User: The target is a PilZ domain-containing protein from Bacillaceae, and a small helical protein is the binder.
Target sequence: MLYKRNEYFRYTFEEPFKATFRLIKDASETSPEEISKKGNCKMIDISPKGVKMYSELFIAIDKLNHVELQFQLDETPMQIIGEFIWSRRQKEGFEYGVRLMGDEVSESLIISELKSRRKKELELKK
Starting binder sequence: DDESFDEYLRMLFRALKRQLKKLFKANKDKLSPEIYKKYKDALKELEEVIENGDEKSAEDVMFKFQLIQIDMRNEVDDETEEKEE

This is the structural model for those sequences.
């Protein structure tokens, strides 16, 4: 019997949320570590432990499994290293599942930024 | 090291090549001659690496392809983006 706790807190954006990423190639005997220029993506949902993102770019996650995500949910910009877990082809692009490799501080910051964003949305309705 | 692994790698490279051609066609009028040359050179290098079967070189060329994909998109964006203070 599997118990799934990470699905307990997940935020789905009303519209895909703009973010940037950098691909990271691990160092090898013949090559140093390489980090790409920024690419654009859109986040479909986010939790303290993961992101589902969309991009038109094909990423060969079998040979490249680390990514730096950069986004700003409310007031604080964040940069978090993640790991590609799965990919899914879509009609015009691809969805990617990314496990965030942050610590408890980053996880708490994601939660507080989402709460603050939600609070501001509710205040605007008054 | 078996032939099925080589076929998988070739399939992955063909998919990447197809995506680069698609991106190039969509942005042909916006791309500089320099990025166009990078695209053509990378395609030639990829085909040579696939035919000669050097697995380590193939991984390096595959990452180079990933970078070119990002560079193509960014060059279009950079031409329209002017950030001042």
């Amino acid at each position: 019997m599997l118990y799934k706790r990470n699905e307990y807190f997940r935020y789905t954006f009303e519209e895909p949320f703009k973010a940037t990423f950098r691909l990271i190639k691990d160092a090898s005997e013949t090559s140093p570590e390489e980090i790409s220029k920024k690419g654009n993506c859109k986040m479909i949902d986010i939790s303290p432990k993961g992101v589902k993102m969309y991009s038109e770019l094909f990423i060969a996650i079998d040979k490249l499994n680390h990514v730096e995500l950069q986004f700003q949910l409310d007031e604080t910009p964040m940069q978090i290293i993640g790991e590609f877990i799965w990919s899914r082809r879509q009609k015009e692009g691809f969805e990617y599942g990314v496990r965030l490799m942050g610590d408890e501080v980053s996880e708490s910051l994601i939660i507080s930024e989402l709460k603050s964003r939600r609070k501001k949305e509710l205040e605007l309705k008054k | 090291d078996d032939e099925s692994f080589d076929e998988y790698l070739r399939m992955l490279f063909r998919a990447l090549k197809r995506q680069l051609k698609k991106l190039f066609k969509a942005n042909k009028d916006k791309l500089s001659p320099e990025i166009y040359k990078k695209y053509k050179d990378a395609l030639k290098e990829l085909e040579e690496v696939i035919e000669n079967g050097d697995e380590k070189s193939a991984e390096d060329v595959m990452f180079k392809f990933q970078l070119i994909q990002i560079d193509m998109r960014n060059e279009v964006d950079d031409e329209t983006e002017e950030k001042e203070e």
Everything we say about binding here comes from computation; no assay has tested any of it.
Round one is L12E/Q69L, on helices 1 and 3 of the binder. Should I expect it to leave binding to the target intact, or change it?

Reply: Change it, for the better, by prediction. L12 lies on the target's F58; E12 touches F58 and A60 but sits near D62, a like charge. Q69 gives up a side-chain hydrogen bond to the backbone of F58, while L69 keeps the contact with L57. The binder's Q19 now bonds to the backbones of E56 and F58. Perhaps Q19 covers the polar role that Q69 leaves, though the two edits can't be separated. Both carry forward.

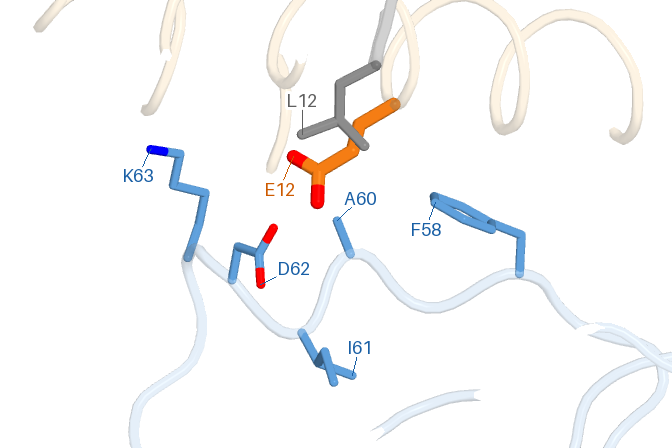
Binder edit L12E, with the old side chain in gray, the new one in orange and target residues F58, A60, I61, D62 and K63 in blue. Dashes in these pictures mark polar contacts in a single prediction; a bond that most other predictions lack is treated as absent in the text.

User: Round two changes the new glutamate and a residue on helix 3: E12N/E59F. Is the variant a weaker or stronger partner for the target?

Reply: Stronger, the predictions suggest, so this becomes the incumbent. N12 keeps A60 and sheds the negative charge beside the target's D62. E59 had a salt bridge with K63; F59 trades it for contacts with D62 and L64. Relief of the repulsion at D62 is a likely contributor, but the gain belongs to the pair.

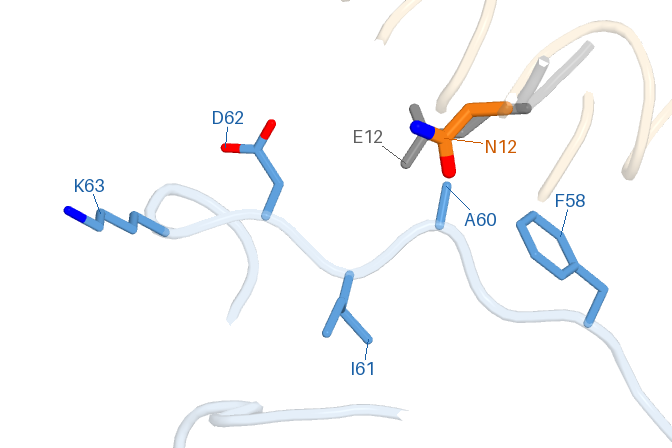
Binder edit E12N beside target residues F58, A60, I61, D62 and K63.

User: Round three puts three edits on helix 3: M62S/F63M/I70Y. Is this a stronger binder than the incumbent?

Reply: No, weaker by a wide margin, as modelled, and the incumbent stays. There, M62 rests on the target's A60, F63 reaches L23, I24, K25 and E34, and I70 covers L23 and K37. The model finds no reliable placement for the variant, so its new contacts can't be read. One plausible cause is that serine is too small and polar to replace M62's greasy contact.

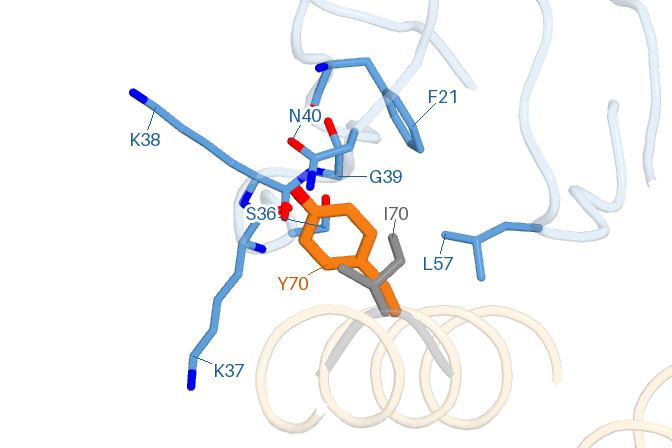
Binder edit I70Y, laid onto the earlier design's pose, near target residues F21, S36, K37, K38, G39, N40 and L57.

User: Round four is L16I/Q19F on helix 1 with L69I on helix 3. How does it compare with the incumbent?

Reply: It probably underperforms badly, and nothing carries forward. In the incumbent, L16 packs against the target's F58, L69 against L57, and Q19 hydrogen-bonds to the backbones of E56 and F58. The variant's pose is too uncertain to show what replaces these. Phenylalanine's side chain can't hydrogen-bond as Q19's does, which may be part of the problem.

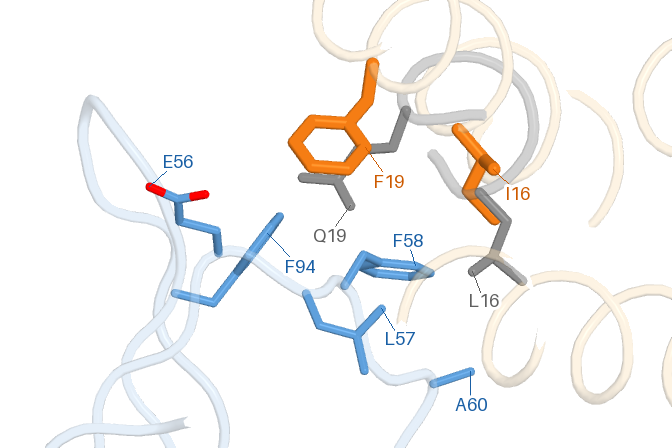
Binder edits Q19F and L16I around target residues E56, L57, F58, A60 and F94.

User: Round five edits helix 1 once and helix 3 twice: L16M/D60Y/L67Q. Would the complex be more or less stable?

Reply: Much less stable, according to the model; the incumbent holds. L16 sits on the target's F58, D60 forms a salt bridge with K25, and L67 touches S36. No dependable pose emerges for the replacements. Tyrosine carries no negative charge to pair with K25, so losing that salt bridge could matter.

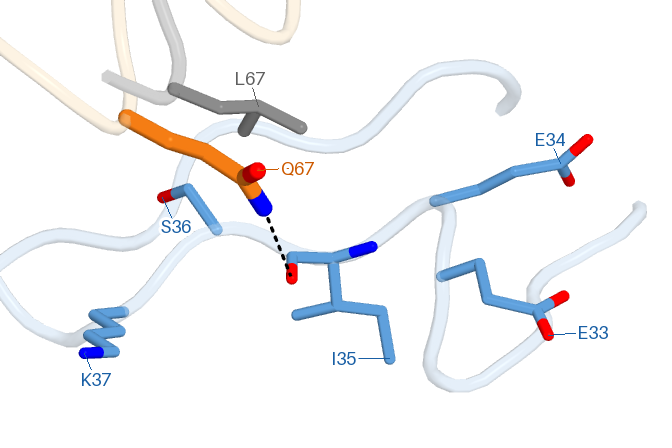
Binder edit L67Q near target residues E33, E34, I35, S36 and K37.

User: Round six, L69Q/D77K, restores the starting glutamine at 69 and flips a charge further along helix 3. Does binding stay intact or change?

Reply: It changes, for the worse and by a lot, in the predictions. The incumbent is kept. Q69 regains a hydrogen bond to the backbone of the target's F58, but Q19 and Q66 each lose theirs to the same backbone. Residue 77 only grazes N40, before and after. The glutamines may be competing for one site, leaving no net gain.

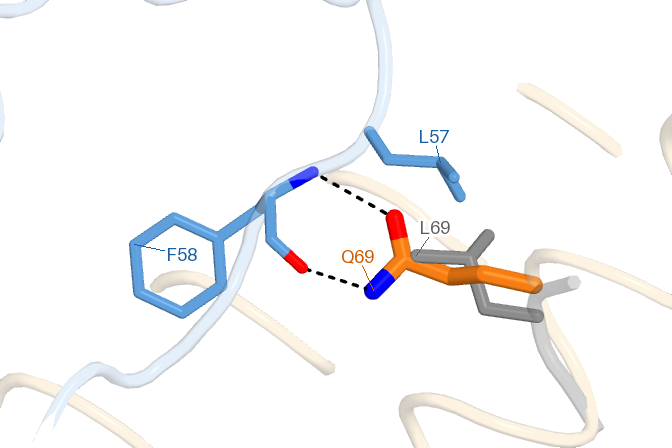
Binder edit L69Q beside target residues L57 and F58.

User: Round seven pairs that same L69Q with M11G on helix 1. Weaker or stronger partner?

Reply: Weaker, it appears from the modelling, though not drastically, and the incumbent remains. Q69 again bonds to the backbone of F58 while Q19 and Q66 lose their bonds there. Position 11 has no lasting target contact either way; glycine, however, tends to loosen a helix, which may add to the cost.

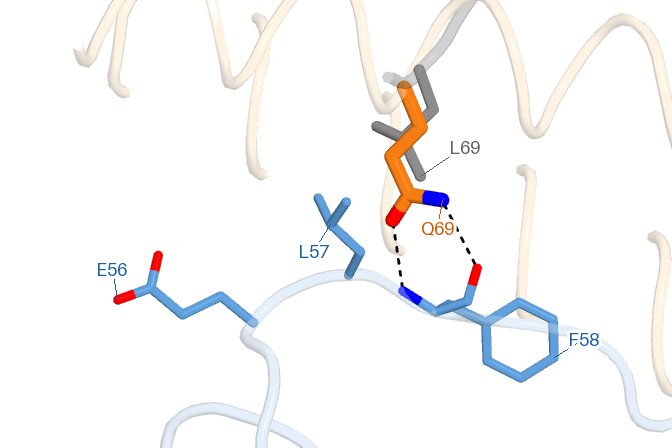
Binder edit L69Q with target residues E56, L57 and F58.

User: Round eight is L16Y on helix 1 and F59M on helix 3. Is it a stronger binder than the incumbent?

Reply: No, far weaker by prediction, so both edits are dropped. L16 packs on the target's F58, and F59 on D62 and L64. The variant's arrangement can't be trusted in detail. Tyrosine is bulkier and more polar than leucine, so it may fit poorly against F58.

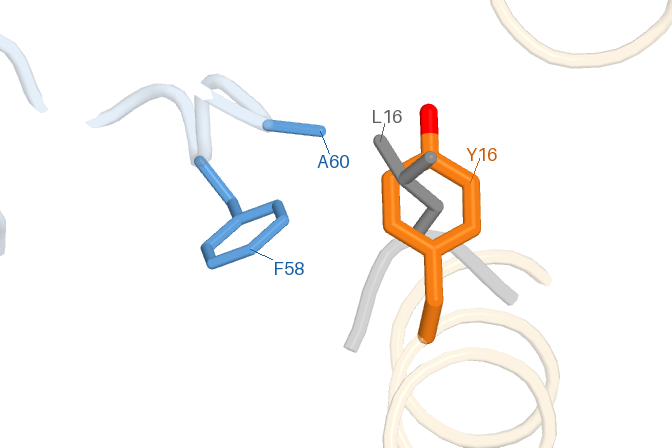
Binder edit L16Y, laid onto the earlier design's pose, near target residues F58 and A60.

User: Round nine changes two polar residues on helix 3: Q66Y/N74E. How does it affect the binder?

Reply: It probably falls far short of the incumbent, which stands. Q66 touches the target's L23 and I59 and hydrogen-bonds to the backbones of F58 and A60; N74 bonds to the backbone of K38. The new pose is unclear. A bulky tyrosine may be unable to reproduce Q66's compact set of contacts.

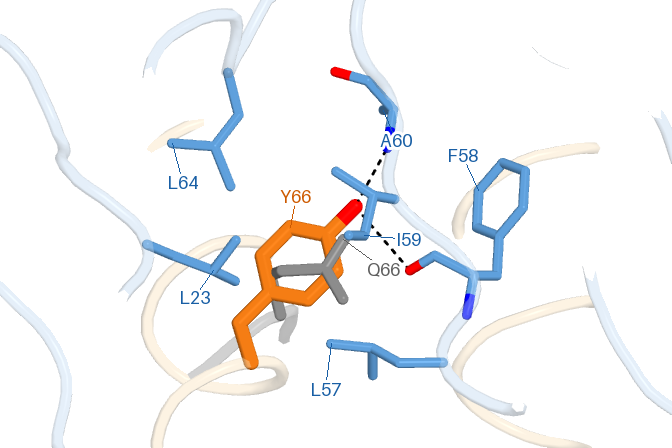
Binder edit Q66Y among target residues L23, L57, F58, I59, A60 and L64.

User: Round ten makes three edits on helix 3: F59Y/F63W/L69R. More stable complex, or less?

Reply: Less stable, and markedly so, in the model. No edit is kept. F59 meets the target's D62 and L64, F63 spans L23, I24, K25 and E34, and L69 sits on L57. The prediction doesn't settle on a binding mode. Arginine's charge is a poor match for L57, one possible reason among three edits.

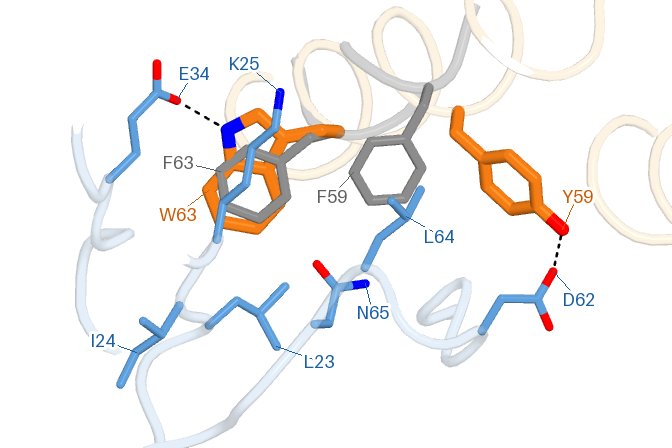
Binder edits F63W and F59Y near target residues L23, I24, K25, E34, D62, L64 and N65.

User: Round eleven is Y8W on helix 1 with F63E/N74Q on helix 3. Intact, or changed?

Reply: Changed, for the worse, with a large predicted drop; the incumbent is untouched. Y8 hydrogen-bonds to the backbone of the target's I61, N74 to that of K38, and F63 lies across L23, I24, K25 and E34. The replacement contacts are unresolved. Glutamate would put a negative charge near E34 and give up apolar contact, a likely handicap.

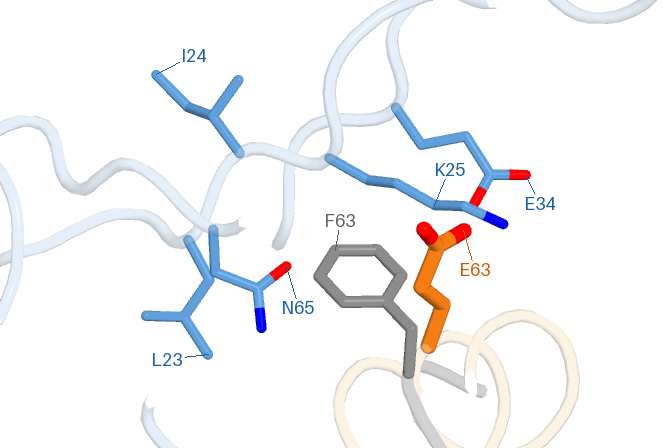
Binder edit F63E, laid onto the earlier design's pose, near target residues L23, I24, K25, E34 and N65.

User: Round twelve places two asparagines on helix 3: F59N/D77N. Weaker or stronger partner?

Reply: Weaker, by the model's estimate, so the incumbent stays. F59 packs on the target's D62 and L64, whereas N59 scarcely reaches them. Residue 77 stays at the edge of N40 in both versions. The smaller, polar side chain at 59 probably gives up useful apolar contact.

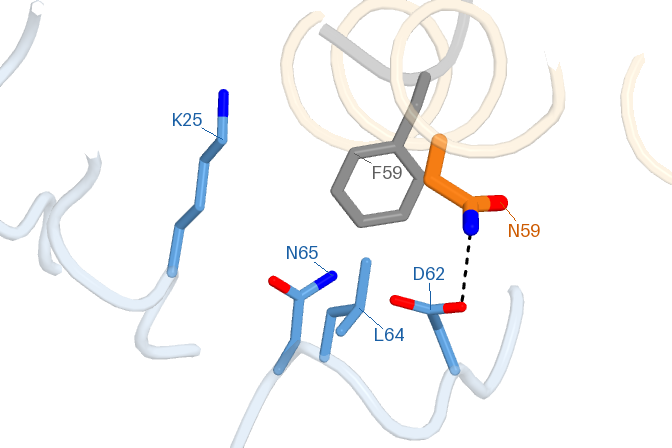
Binder edit F59N beside target residues K25, D62, L64 and N65.

User: Round thirteen is R14K on helix 1 with M62L/L67N on helix 3. Is it a stronger binder than the incumbent?

Reply: Yes, stronger, as predicted, and all three edits carry forward. L62 keeps the target's A60 and adds K63. N67 stays on S36 and gains a hydrogen bond to the backbone of K37. Position 14 has no steady contact before or after. The new polar bond at 67 may help, but no variant isolates it from L62.

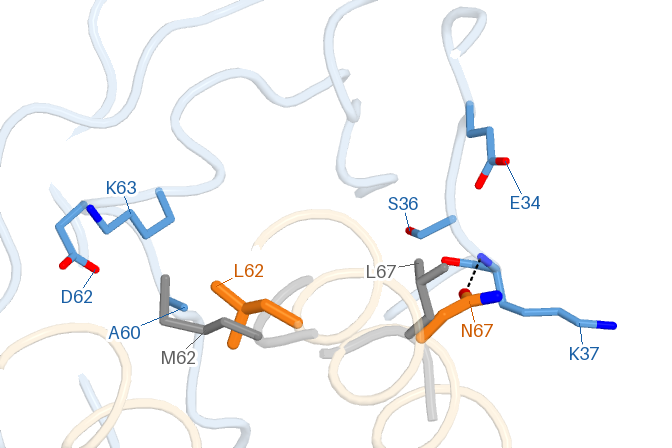
Binder edits L67N and M62L near target residues E34, S36, K37, A60, D62 and K63.

User: Round fourteen is N12R on helix 1 and D71E/R73M on helix 3. How does it compare?

Reply: It probably underperforms the new incumbent by a wide margin and is dropped. R12 gains a salt bridge with the target's D62, and E71 still touches K37, as D71 does. But R73 has a salt bridge with E56 and packs on L57, while M73 barely meets E56. Losing that charge pair may outweigh the new one.

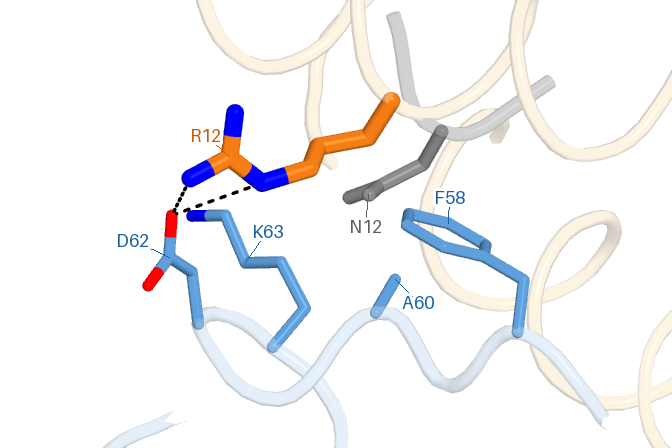
Binder edit N12R beside target residues F58, A60, D62 and K63.

User: Round fifteen adds two arginines, A15R on helix 1 and N67R on helix 3. More stable, or less?

Reply: Far less stable, the predictions indicate, and the incumbent holds. The whole binder shifts. A15 touches the target's F58; R15 lands on F94, close to the like-charged R89. R67 loses N67's contact with S36 and its bond to the backbone of K37. Repulsion from R89 may contribute.

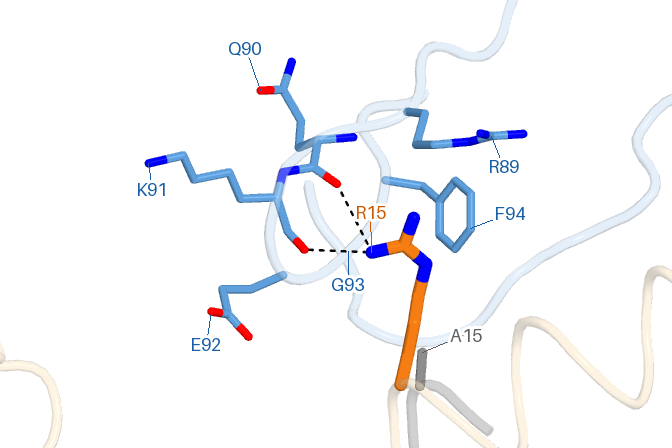
Binder edit A15R near target residues R89, Q90, K91, E92, G93 and F94, with the old binder laid onto the new pose.

User: Round sixteen keeps to helix 1: Y8R/N12Y/Q19F. Does binding survive intact?

Reply: No, it is predicted to change much for the worse, and the incumbent remains. N12 rests on the target's A60 and hydrogen-bonds to D62; Y12 sits on F58 instead. Q19 bonds to the backbones of E56 and F58, but F19 finds no steady contact. R8 has none either. The lost polar bonds are a reasonable suspect.

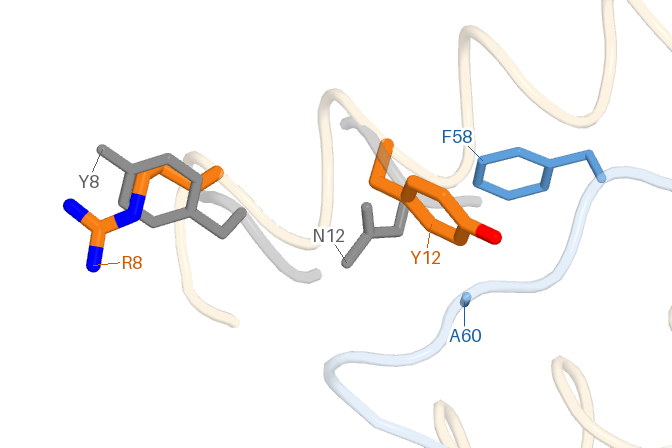
Binder edits N12Y and Y8R near target residues F58 and A60, with the old binder laid onto the new pose.

User: Round seventeen is L9F/R18A on helix 1 and I35V/E47P on helix 2. Weaker or stronger partner?

Reply: Stronger, in the model's view, and all four edits are kept. F9 packs on the target's K63, which L9 didn't touch. A18 removes a positive charge near R89. Positions 35 and 47 have no steady target contact, so the contacts don't explain any effect there. Less repulsion at R89 may help, but the edits aren't separated.

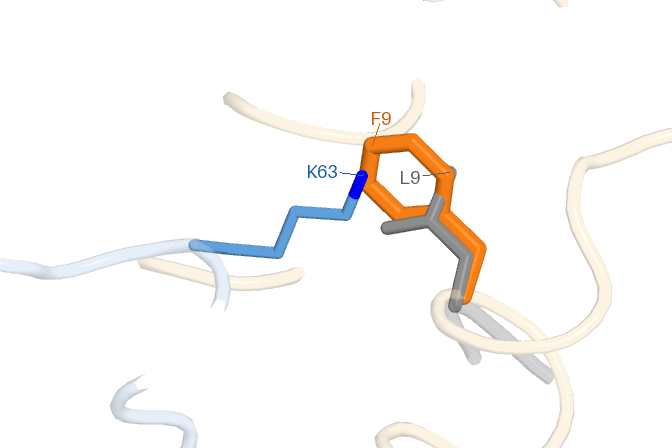
Binder edit L9F beside target residue K63.

User: Which design ends up best overall, and what does this target want from a binder?

Reply: The round-seventeen design is the overall best, predicted to be far better than the start.
Final binder sequence: DDESFDEYFRMNFKALKAQLKKLFKANKDKLSPEVYKKYKDALKELPEVIENGDEKSAFDVLFKFQNILIDMRNEVDDETEEKEE

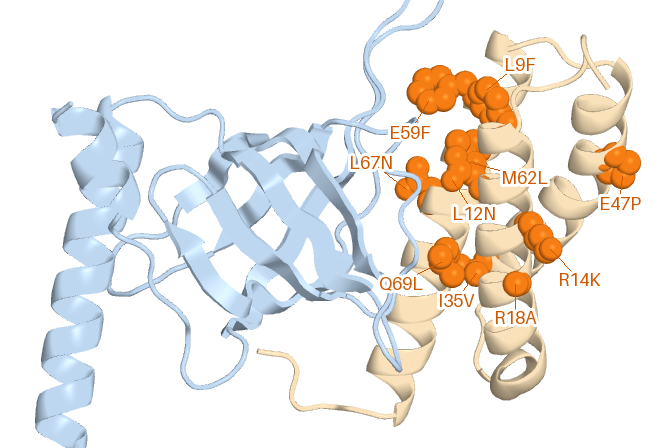
The whole final complex, with the target in pale blue, the binder in pale orange and the side chains that differ from the start as orange spheres.

The predictions favor a binder that lays helices 1 and 3 across the target. On helix 1, keep leucine at 16 against the target's F58; isoleucine, methionine and tyrosine all came with losses. Keep glutamine at 19 for the backbones of E56 and F58, and a small polar asparagine at 12 near D62.

On helix 3, phenylalanine is favored at 59 and 63, and an apolar side chain at 62, with leucine the best seen. Leucine also suits 69, over L57. Glutamine at 66 and asparagines at 67 and 74 supply hydrogen bonds to the target's backbone. D60 pairs with K25, and R73 with E56.

Avoid added positive charge near the target's R89, negative charge beside D62, and swaps that trade these polar bonds for bulk. Most edits were tested in company, so each position's share remains uncertain.